How does an antibody hold a sheet-rich surface where charged arginines lie among greasy side chains and exposed backbone? That is the problem posed by this site on a DUF1496 domain-containing protein from Neisseria shayeganii. Every structure and outcome here is computed, and none is measured.

Target: MLKQYLPGLALSLLALSGPLHADSGASGREIEFLSPSRNIYCTSWQNRAAVSCLAVQHSQAASGRPASCDLDWTPTVELGSRGAAKRSGLCHGDLPYNPDAGVLAYGQTVQGRDWRCLVAENGVRCENASGRGFHLNRTSRQLF

Starting antibody Fv: VH: QVQLQQSGAELVKPGASVKLSCKASGYTFTYLFMYWVKQRPGQGLEWIGEIEPYSDITNFNEKFKSKATLTVDKSSSTAYMQLSSLTSEDSAVYYCTRRSYFDYWGQGTLVTVSA VL: DIQMTQSPASLSVSVGETVTITCRASENIYDWLAWYQQKQGKSPQLLVYAADSLEDGVPSRFSGSGSGTQYSLKINSLQSEDFGSYYCQHYYSTPYTFGGGTKLEIK

Computed backbone of the complex, before any changes:
Amino acid sequence: MLKQYLPGLALSLLALSGPLHADSGASGREIEFLSPSRNIYCTSWQNRAAVSCLAVQHSQAASGRPASCDLDWTPTVELGSRGAAKRSGLCHGDLPYNPDAGVLAYGQTVQGRDWRCLVAENGVRCENASGRGFHLNRTSRQLF
Amino acid sequence: QVQLQQSGAELVKPGASVKLSCKASGYTFTYLFMYWVKQRPGQGLEWIGEIEPYSDITNFNEKFKSKATLTVDKSSSTAYMQLSSLTSEDSAVYYCTRRSYFDYWGQGTLVTVSA
Amino acid sequence: DIQMTQSPASLSVSVGETVTITCRASENIYDWLAWYQQKQGKSPQLLVYAADSLEDGVPSRFSGSGSGTQYSLKINSLQSEDFGSYYCQHYYSTPYTFGGGTKLEIK
């Protein structure tokens, strides 16, 4: 356990008030994060304007798989800056899942450009500024 | 169609506690956060805190963190706020409201703290 | 905490006039802003959310605008039922603070 503060890094990082929150939400990289169990994986799109989430282990209905997908199909849910959330999915060989993404704690919020997500024991809830969103867990993609 | 029905006015003594209720109808209770807002006579609005009914996760305005306790009963679609250690500063109308931009409000519950 | 500075604190105006109420946030709230109307003795009611989205059932003479830290509510051709108090509120990050209010009175 590192118990010592590295000299000079605090000021040089400009790790002042806001920027110490890992994702630095505002800068040019897309956001990605994992729920504490690592079962829910979320990424941002379009320069953080949109967010997409999936559950790696799930019992969700397989509806929406296109006939053209001859690989694995993983359900997703997507949310843009203003409109309703959409149920979607990925046709994939290896799941595009980054096991090194930042793992959040239950009760923690992630803020994108026009959306935010709450990470909870019963799933991840995301909403945009128009109050549209989704609640994702192993069993469902509930839209609101 | 959406309704938030709040419990009736309370007249209480300093140092006591009171538990206010807010019964929701017309929507799926667990899909939206419930919020509580304070308004003293002739004064503006203060955000007290929030609860997500699905997860019971709460967040509070620091000013109210030791004053208010928020709970829900999912089976009755009812949110509760308990105010403890009441003083005259707690005399106000208390509203429940839903969503982060508060599209529907309860009718308010007047709490009067009087010696 | 994000502070909301609302102005003016009060206005005395006549029916038919156009009114603009402003709010300034102490930091960028990225259009996560709502406007409410409260008539004496009643609960607040939502007018505008997401800075410029008009709530269903709200008359089109109301409009919201702004971005960043500066936001406005405009009421065109004021009607007698528009008198009361108006509040802005951000809902970007907790706590979701309100402006101090604007009381709109008949001249």

H: and L: mark the binder's heavy and light chains, each numbered sequentially, and unprefixed residues belong to the target. Each variant is built on and compared with the template, the best design so far.

## Variant 1: H:S55A

H:S55, in CDR-H2, grazes A120 and N122. Does this swap gain or lose predicted affinity?

Result: It loses a great deal. No reliable pose emerges. Such light contacts explain little, though the hydroxyl may help shape the loop.

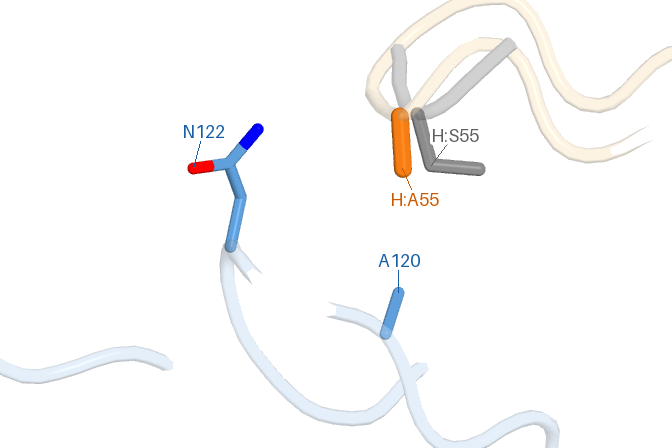
H:S55A beside A120 and N122, with the old side chain gray, the new one orange and target residues blue. Dashes in these pictures mark polar contacts in a single prediction; only those that persist from model to model count as bonds in the text.

## Variant 2: H:Y31A/L:Y92H

H:Y31 (CDR-H1) packs against Q142 and F144, and L:Y92 (CDR-L3) against Q111. Their backbones hydrogen-bond to R125 and R116, respectively. Is predicted binding lost?

Result: Yes, it declines. The binder's placement becomes uncertain. Reduced aromatic packing is a plausible cause, but neither swap can be singled out.

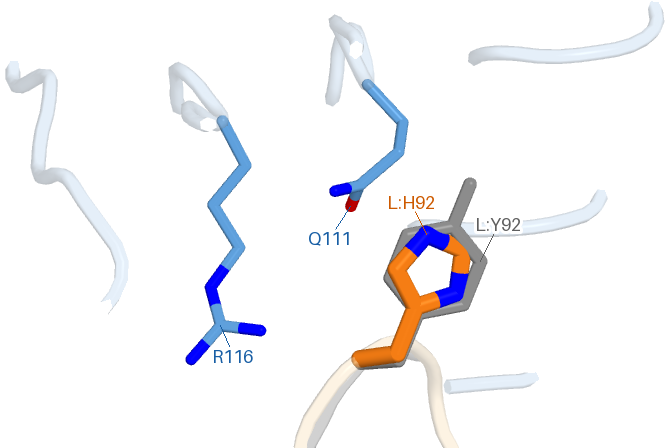
L:Y92H with Q111 and R116.

## Variant 3: L:Y92Q

Here only the tyrosine against Q111 changes. Would the modelled grip loosen?

Result: Yes, greatly, leaving no dependable pose. Glutamine could keep the backbone bond to R116, so the broad tyrosine ring is probably what is missed.

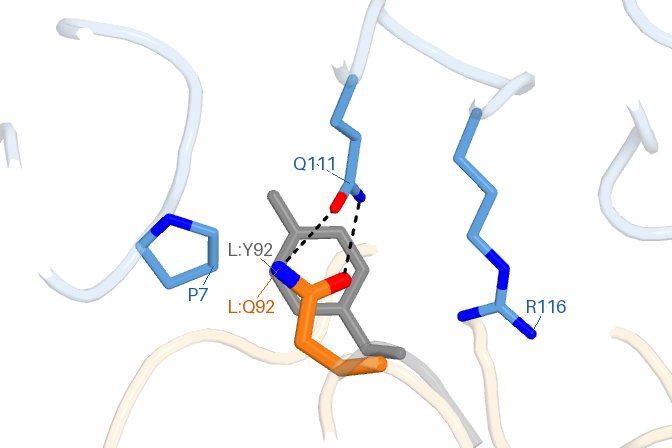
L:Y92Q with Q111 and R116.

## Variant 4: H:I57Q/L:S53P

H:I57 (CDR-H2) rests on G107, L118 and A120, while L:S53 (CDR-L2) brushes R82. Does the pair hurt predicted binding?

Result: Yes, badly. The complex cannot be placed with confidence. Glutamine may suit the greasy patch poorly, proline may distort its loop, or both.

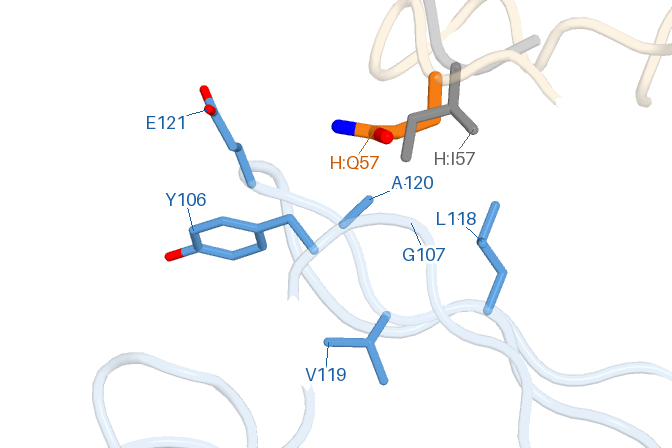
H:I57Q with G107, L118 and A120.

## Variant 5: H:F33Y

H:F33, in CDR-H1, lies against L118 and R125. Will an added hydroxyl strengthen predicted engagement?

Result: No, it is about as strong, and the template stays. Tyrosine packs on R125 but no longer on L118, and H:E52 loses its salt bridge to R125. Those contacts may be dispensable.

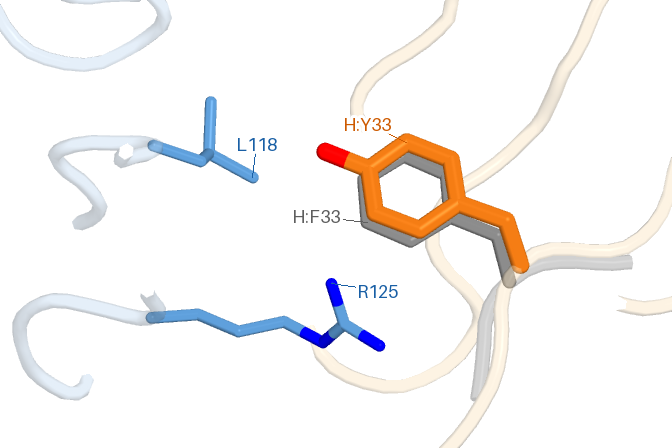
H:F33Y with L118 and R125.

## Variant 6: H:R99L

H:R99, in CDR-H3, hydrogen-bonds to the backbone of G131. Does predicted affinity rise or fall with leucine?

Result: It falls sharply, and no convincing pose remains. Leucine's side chain cannot donate a hydrogen bond, which likely removes an anchor.

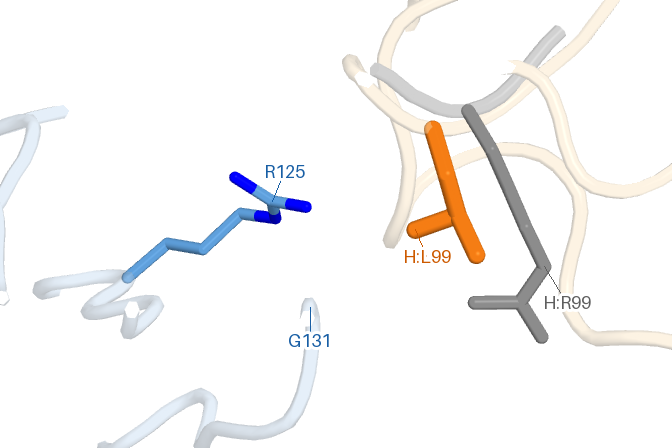
H:R99L with R125 and G131.

## Variant 7: H:Y54S

H:Y54, in CDR-H2, packs on N122 and H135 and hydrogen-bonds to N137, while its backbone bonds to N122. Is computed binding lost with serine?

Result: No, it is gained, and this becomes the template. Serine keeps the backbone bond and adds its own to N122. The ring's contacts go, as does the H:E52 salt bridge to R125. A small polar group seems to fit the target's N122 loop better.

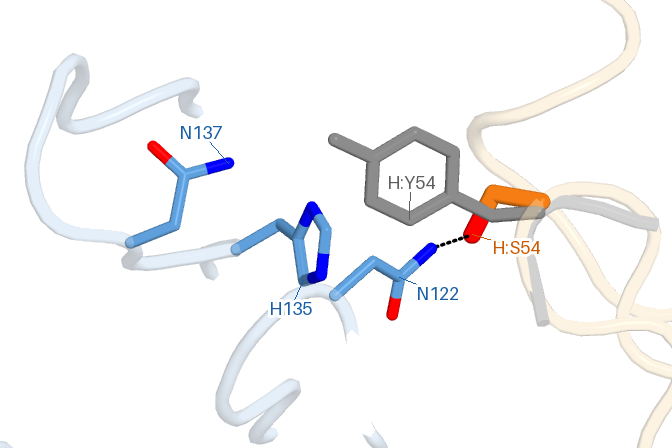
H:Y54S with N122, H135 and N137.

## Variant 8: H:S55L

H:S55 now lightly touches L118, A120 and N122. Would leucine loosen the predicted grip?

Result: Yes, by a wide margin. Leucine packs on A120 and L:Y30 reaches R113, but H:Y31 leaves F144, and H:F33 and H:E52 stop packing on R125. The bulk may shift the binder, although alanine's earlier loss suggests that serine's hydroxyl matters too.

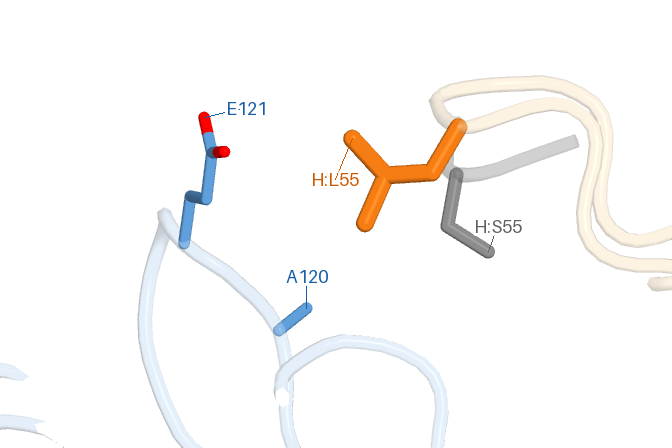
H:S55L with A120 and E121, the old binder laid onto the new pose.

## Variant 9: H:L32E/H:N59E

H:L32 (CDR-H1) packs against F144, whereas H:N59 (CDR-H2) has no lasting contact. Do the glutamates hurt modelled binding?

Result: Yes, they hurt it. H:E32 only skims R125, and H:E59 finds no steady partner. L:D31 gains a salt bridge to R82, but H:Y31 loses F144, H:E52 its packing on R125, and H:R99 its bond to G131. Charge may be a poor substitute for packing on F144, though the swaps are not separated.

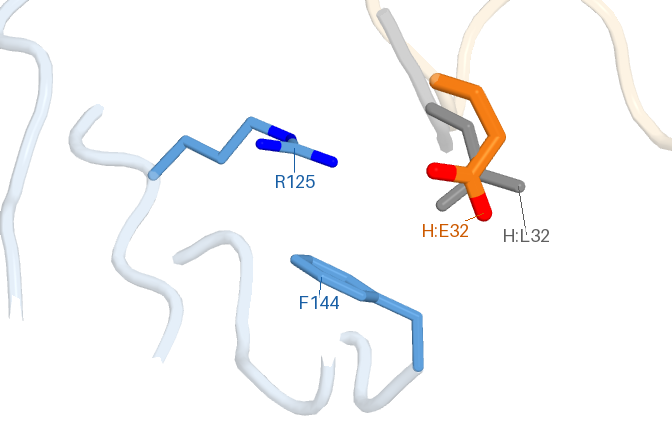
H:L32E with R125 and F144.

## Variant 10: L:S93N

L:S93, in CDR-L3, just reaches R116. Will asparagine engage the target more strongly in the prediction?

Result: No, about as strongly, so the template stays. Asparagine makes the same glancing contact, which suggests a peripheral position.

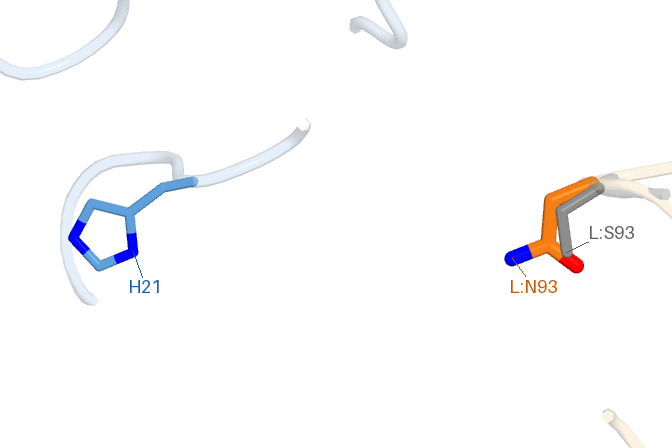
L:S93N with target residue H21.

## Variant 11: H:Y101I

H:Y101, in CDR-H3, packs on S130 and G131 and hydrogen-bonds to the S130 backbone. Does isoleucine gain or lose computed affinity?

Result: It gains, and joins the template. Isoleucine keeps only the packing on S130. H:R99 now packs on G131, near the like-charged R132, and H:S100 moves its hydrogen bond from R116 to E127. The smaller side chain may let the loop settle more snugly.

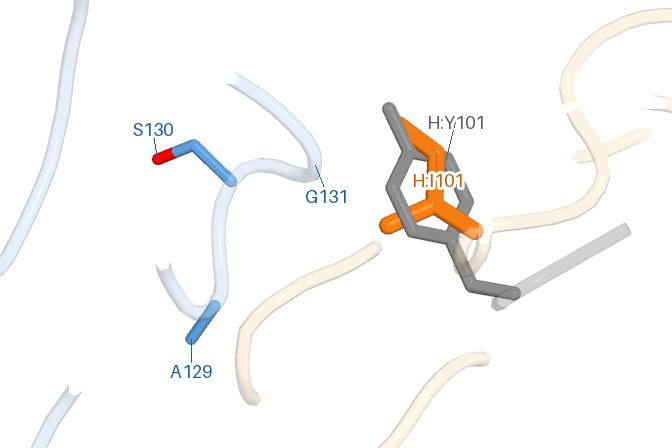
H:Y101I with A129, S130 and G131.

## Variant 12: H:F33I/L:S93K

H:F33 sits against L118 and R125, and L:S93 grazes R116. Is predicted binding lost with this pair?

Result: No, it improves, and both swaps are carried forward. H:I33 packs on R125 alone, and L:K93 touches nothing steadily. The contacts do not explain the gain, and neither swap can claim it alone.

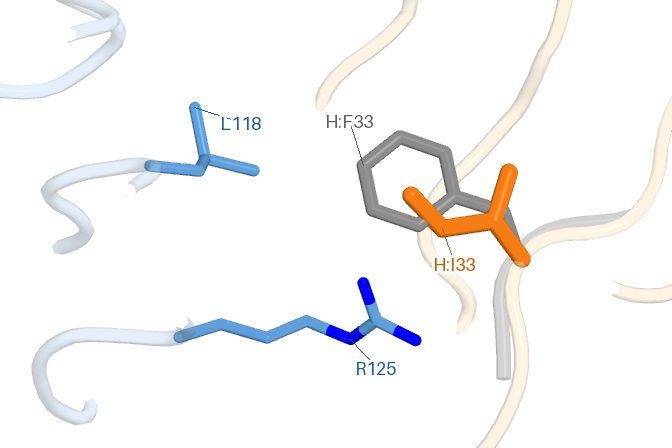
H:F33I with L118 and R125.

## Variant 13: H:R99L

In this template, H:R99 both bonds to and packs on G131, but lies close to the positive R132. Would leucine loosen the modelled grip here?

Result: Yes, it would loosen. Leucine packs on F144 instead of holding G131. The backbone hydrogen bond apparently outweighs any repulsion from R132.

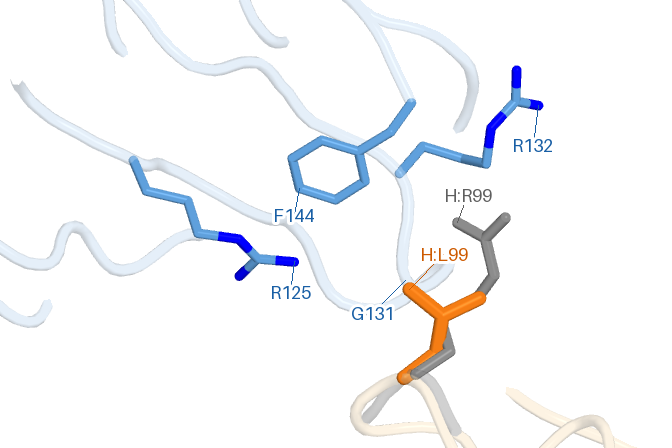
H:R99L with R125, G131, R132 and F144.

## Variant 14: H:S55N/L:W32A

H:S55 brushes A120 and N122, while L:W32 (CDR-L1) spreads across D114, W115, R116, N128 and A129. Do these swaps hurt predicted binding?

Result: Yes, severely, and no trustworthy pose is found. Removing so broad a ring could be costly, but H:S55 has proved sensitive on its own, so either swap may be responsible.

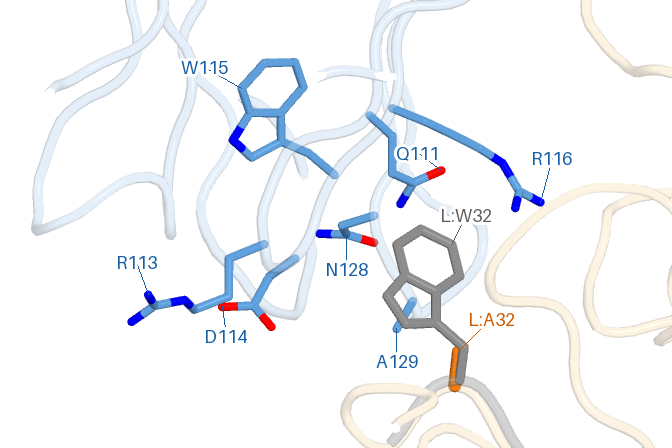
L:W32A with D114, W115, R116, N128 and A129, the variant laid onto the earlier design's pose.

## Variant 15: L:S53A

L:S53 now hydrogen-bonds to R82. Will alanine strengthen computed engagement?

Result: No, it is about the same, and the template stays. Alanine makes no steady contact. The lost bond may be redundant, since L:D31 and L:D52 also pair with R82 in the template.

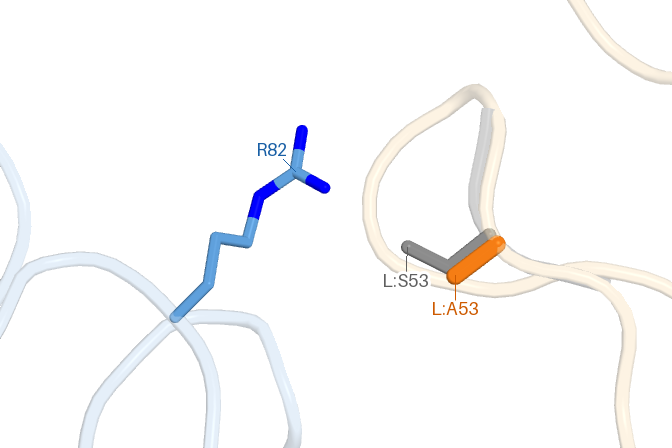
L:S53A with R82.

## What the target wants

The best design is variant 12, carrying H:F33I/H:Y54S/H:Y101I/L:S93K. It has a confidently modelled interface and is predicted to bind far better than the start.

Final sequence: VH: QVQLQQSGAELVKPGASVKLSCKASGYTFTYLIMYWVKQRPGQGLEWIGEIEPSSDITNFNEKFKSKATLTVDKSSSTAYMQLSSLTSEDSAVYYCTRRSIFDYWGQGTLVTVSA VL: DIQMTQSPASLSVSVGETVTITCRASENIYDWLAWYQQKQGKSPQLLVYAADSLEDGVPSRFSGSGSGTQYSLKINSLQSEDFGSYYCQHYYKTPYTFGGGTKLEIK

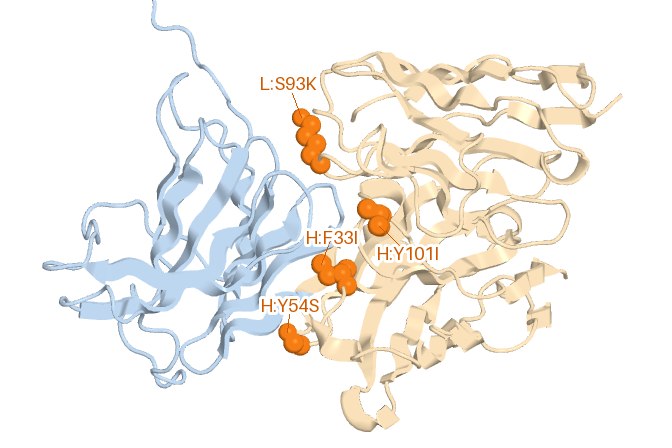
The final complex, with the target pale blue, the binder pale orange and side chains that differ from the start as orange spheres.

The predictions favor keeping arginine at H:99 to bond with the G131 backbone, tyrosine at L:92 against Q111, and serine at H:55 despite its light contacts. They prefer smaller side chains to tyrosine in some places: serine at H:54 to bond with N122, and isoleucine at H:101 against S130. Isoleucine at H:33 and lysine at L:93 are favored as a pair.

Aromatic and greasy packing also appears worth keeping: H:Y31 and H:L32 on F144, H:I57 on L118 and A120, and L:W32 around R116, though each was changed only alongside another residue. L:Y91 and L:Y96 bonding to R116, and the aspartates at R82, complete the main modelled contacts but remain untested.

L:S53 tolerates alanine, and L:S93 tolerates asparagine. The predictions argue against alanine or leucine at H:55, leucine at H:99, glutamine at L:92, and glutamates together at H:32 and H:59, even though the target offers arginines nearby.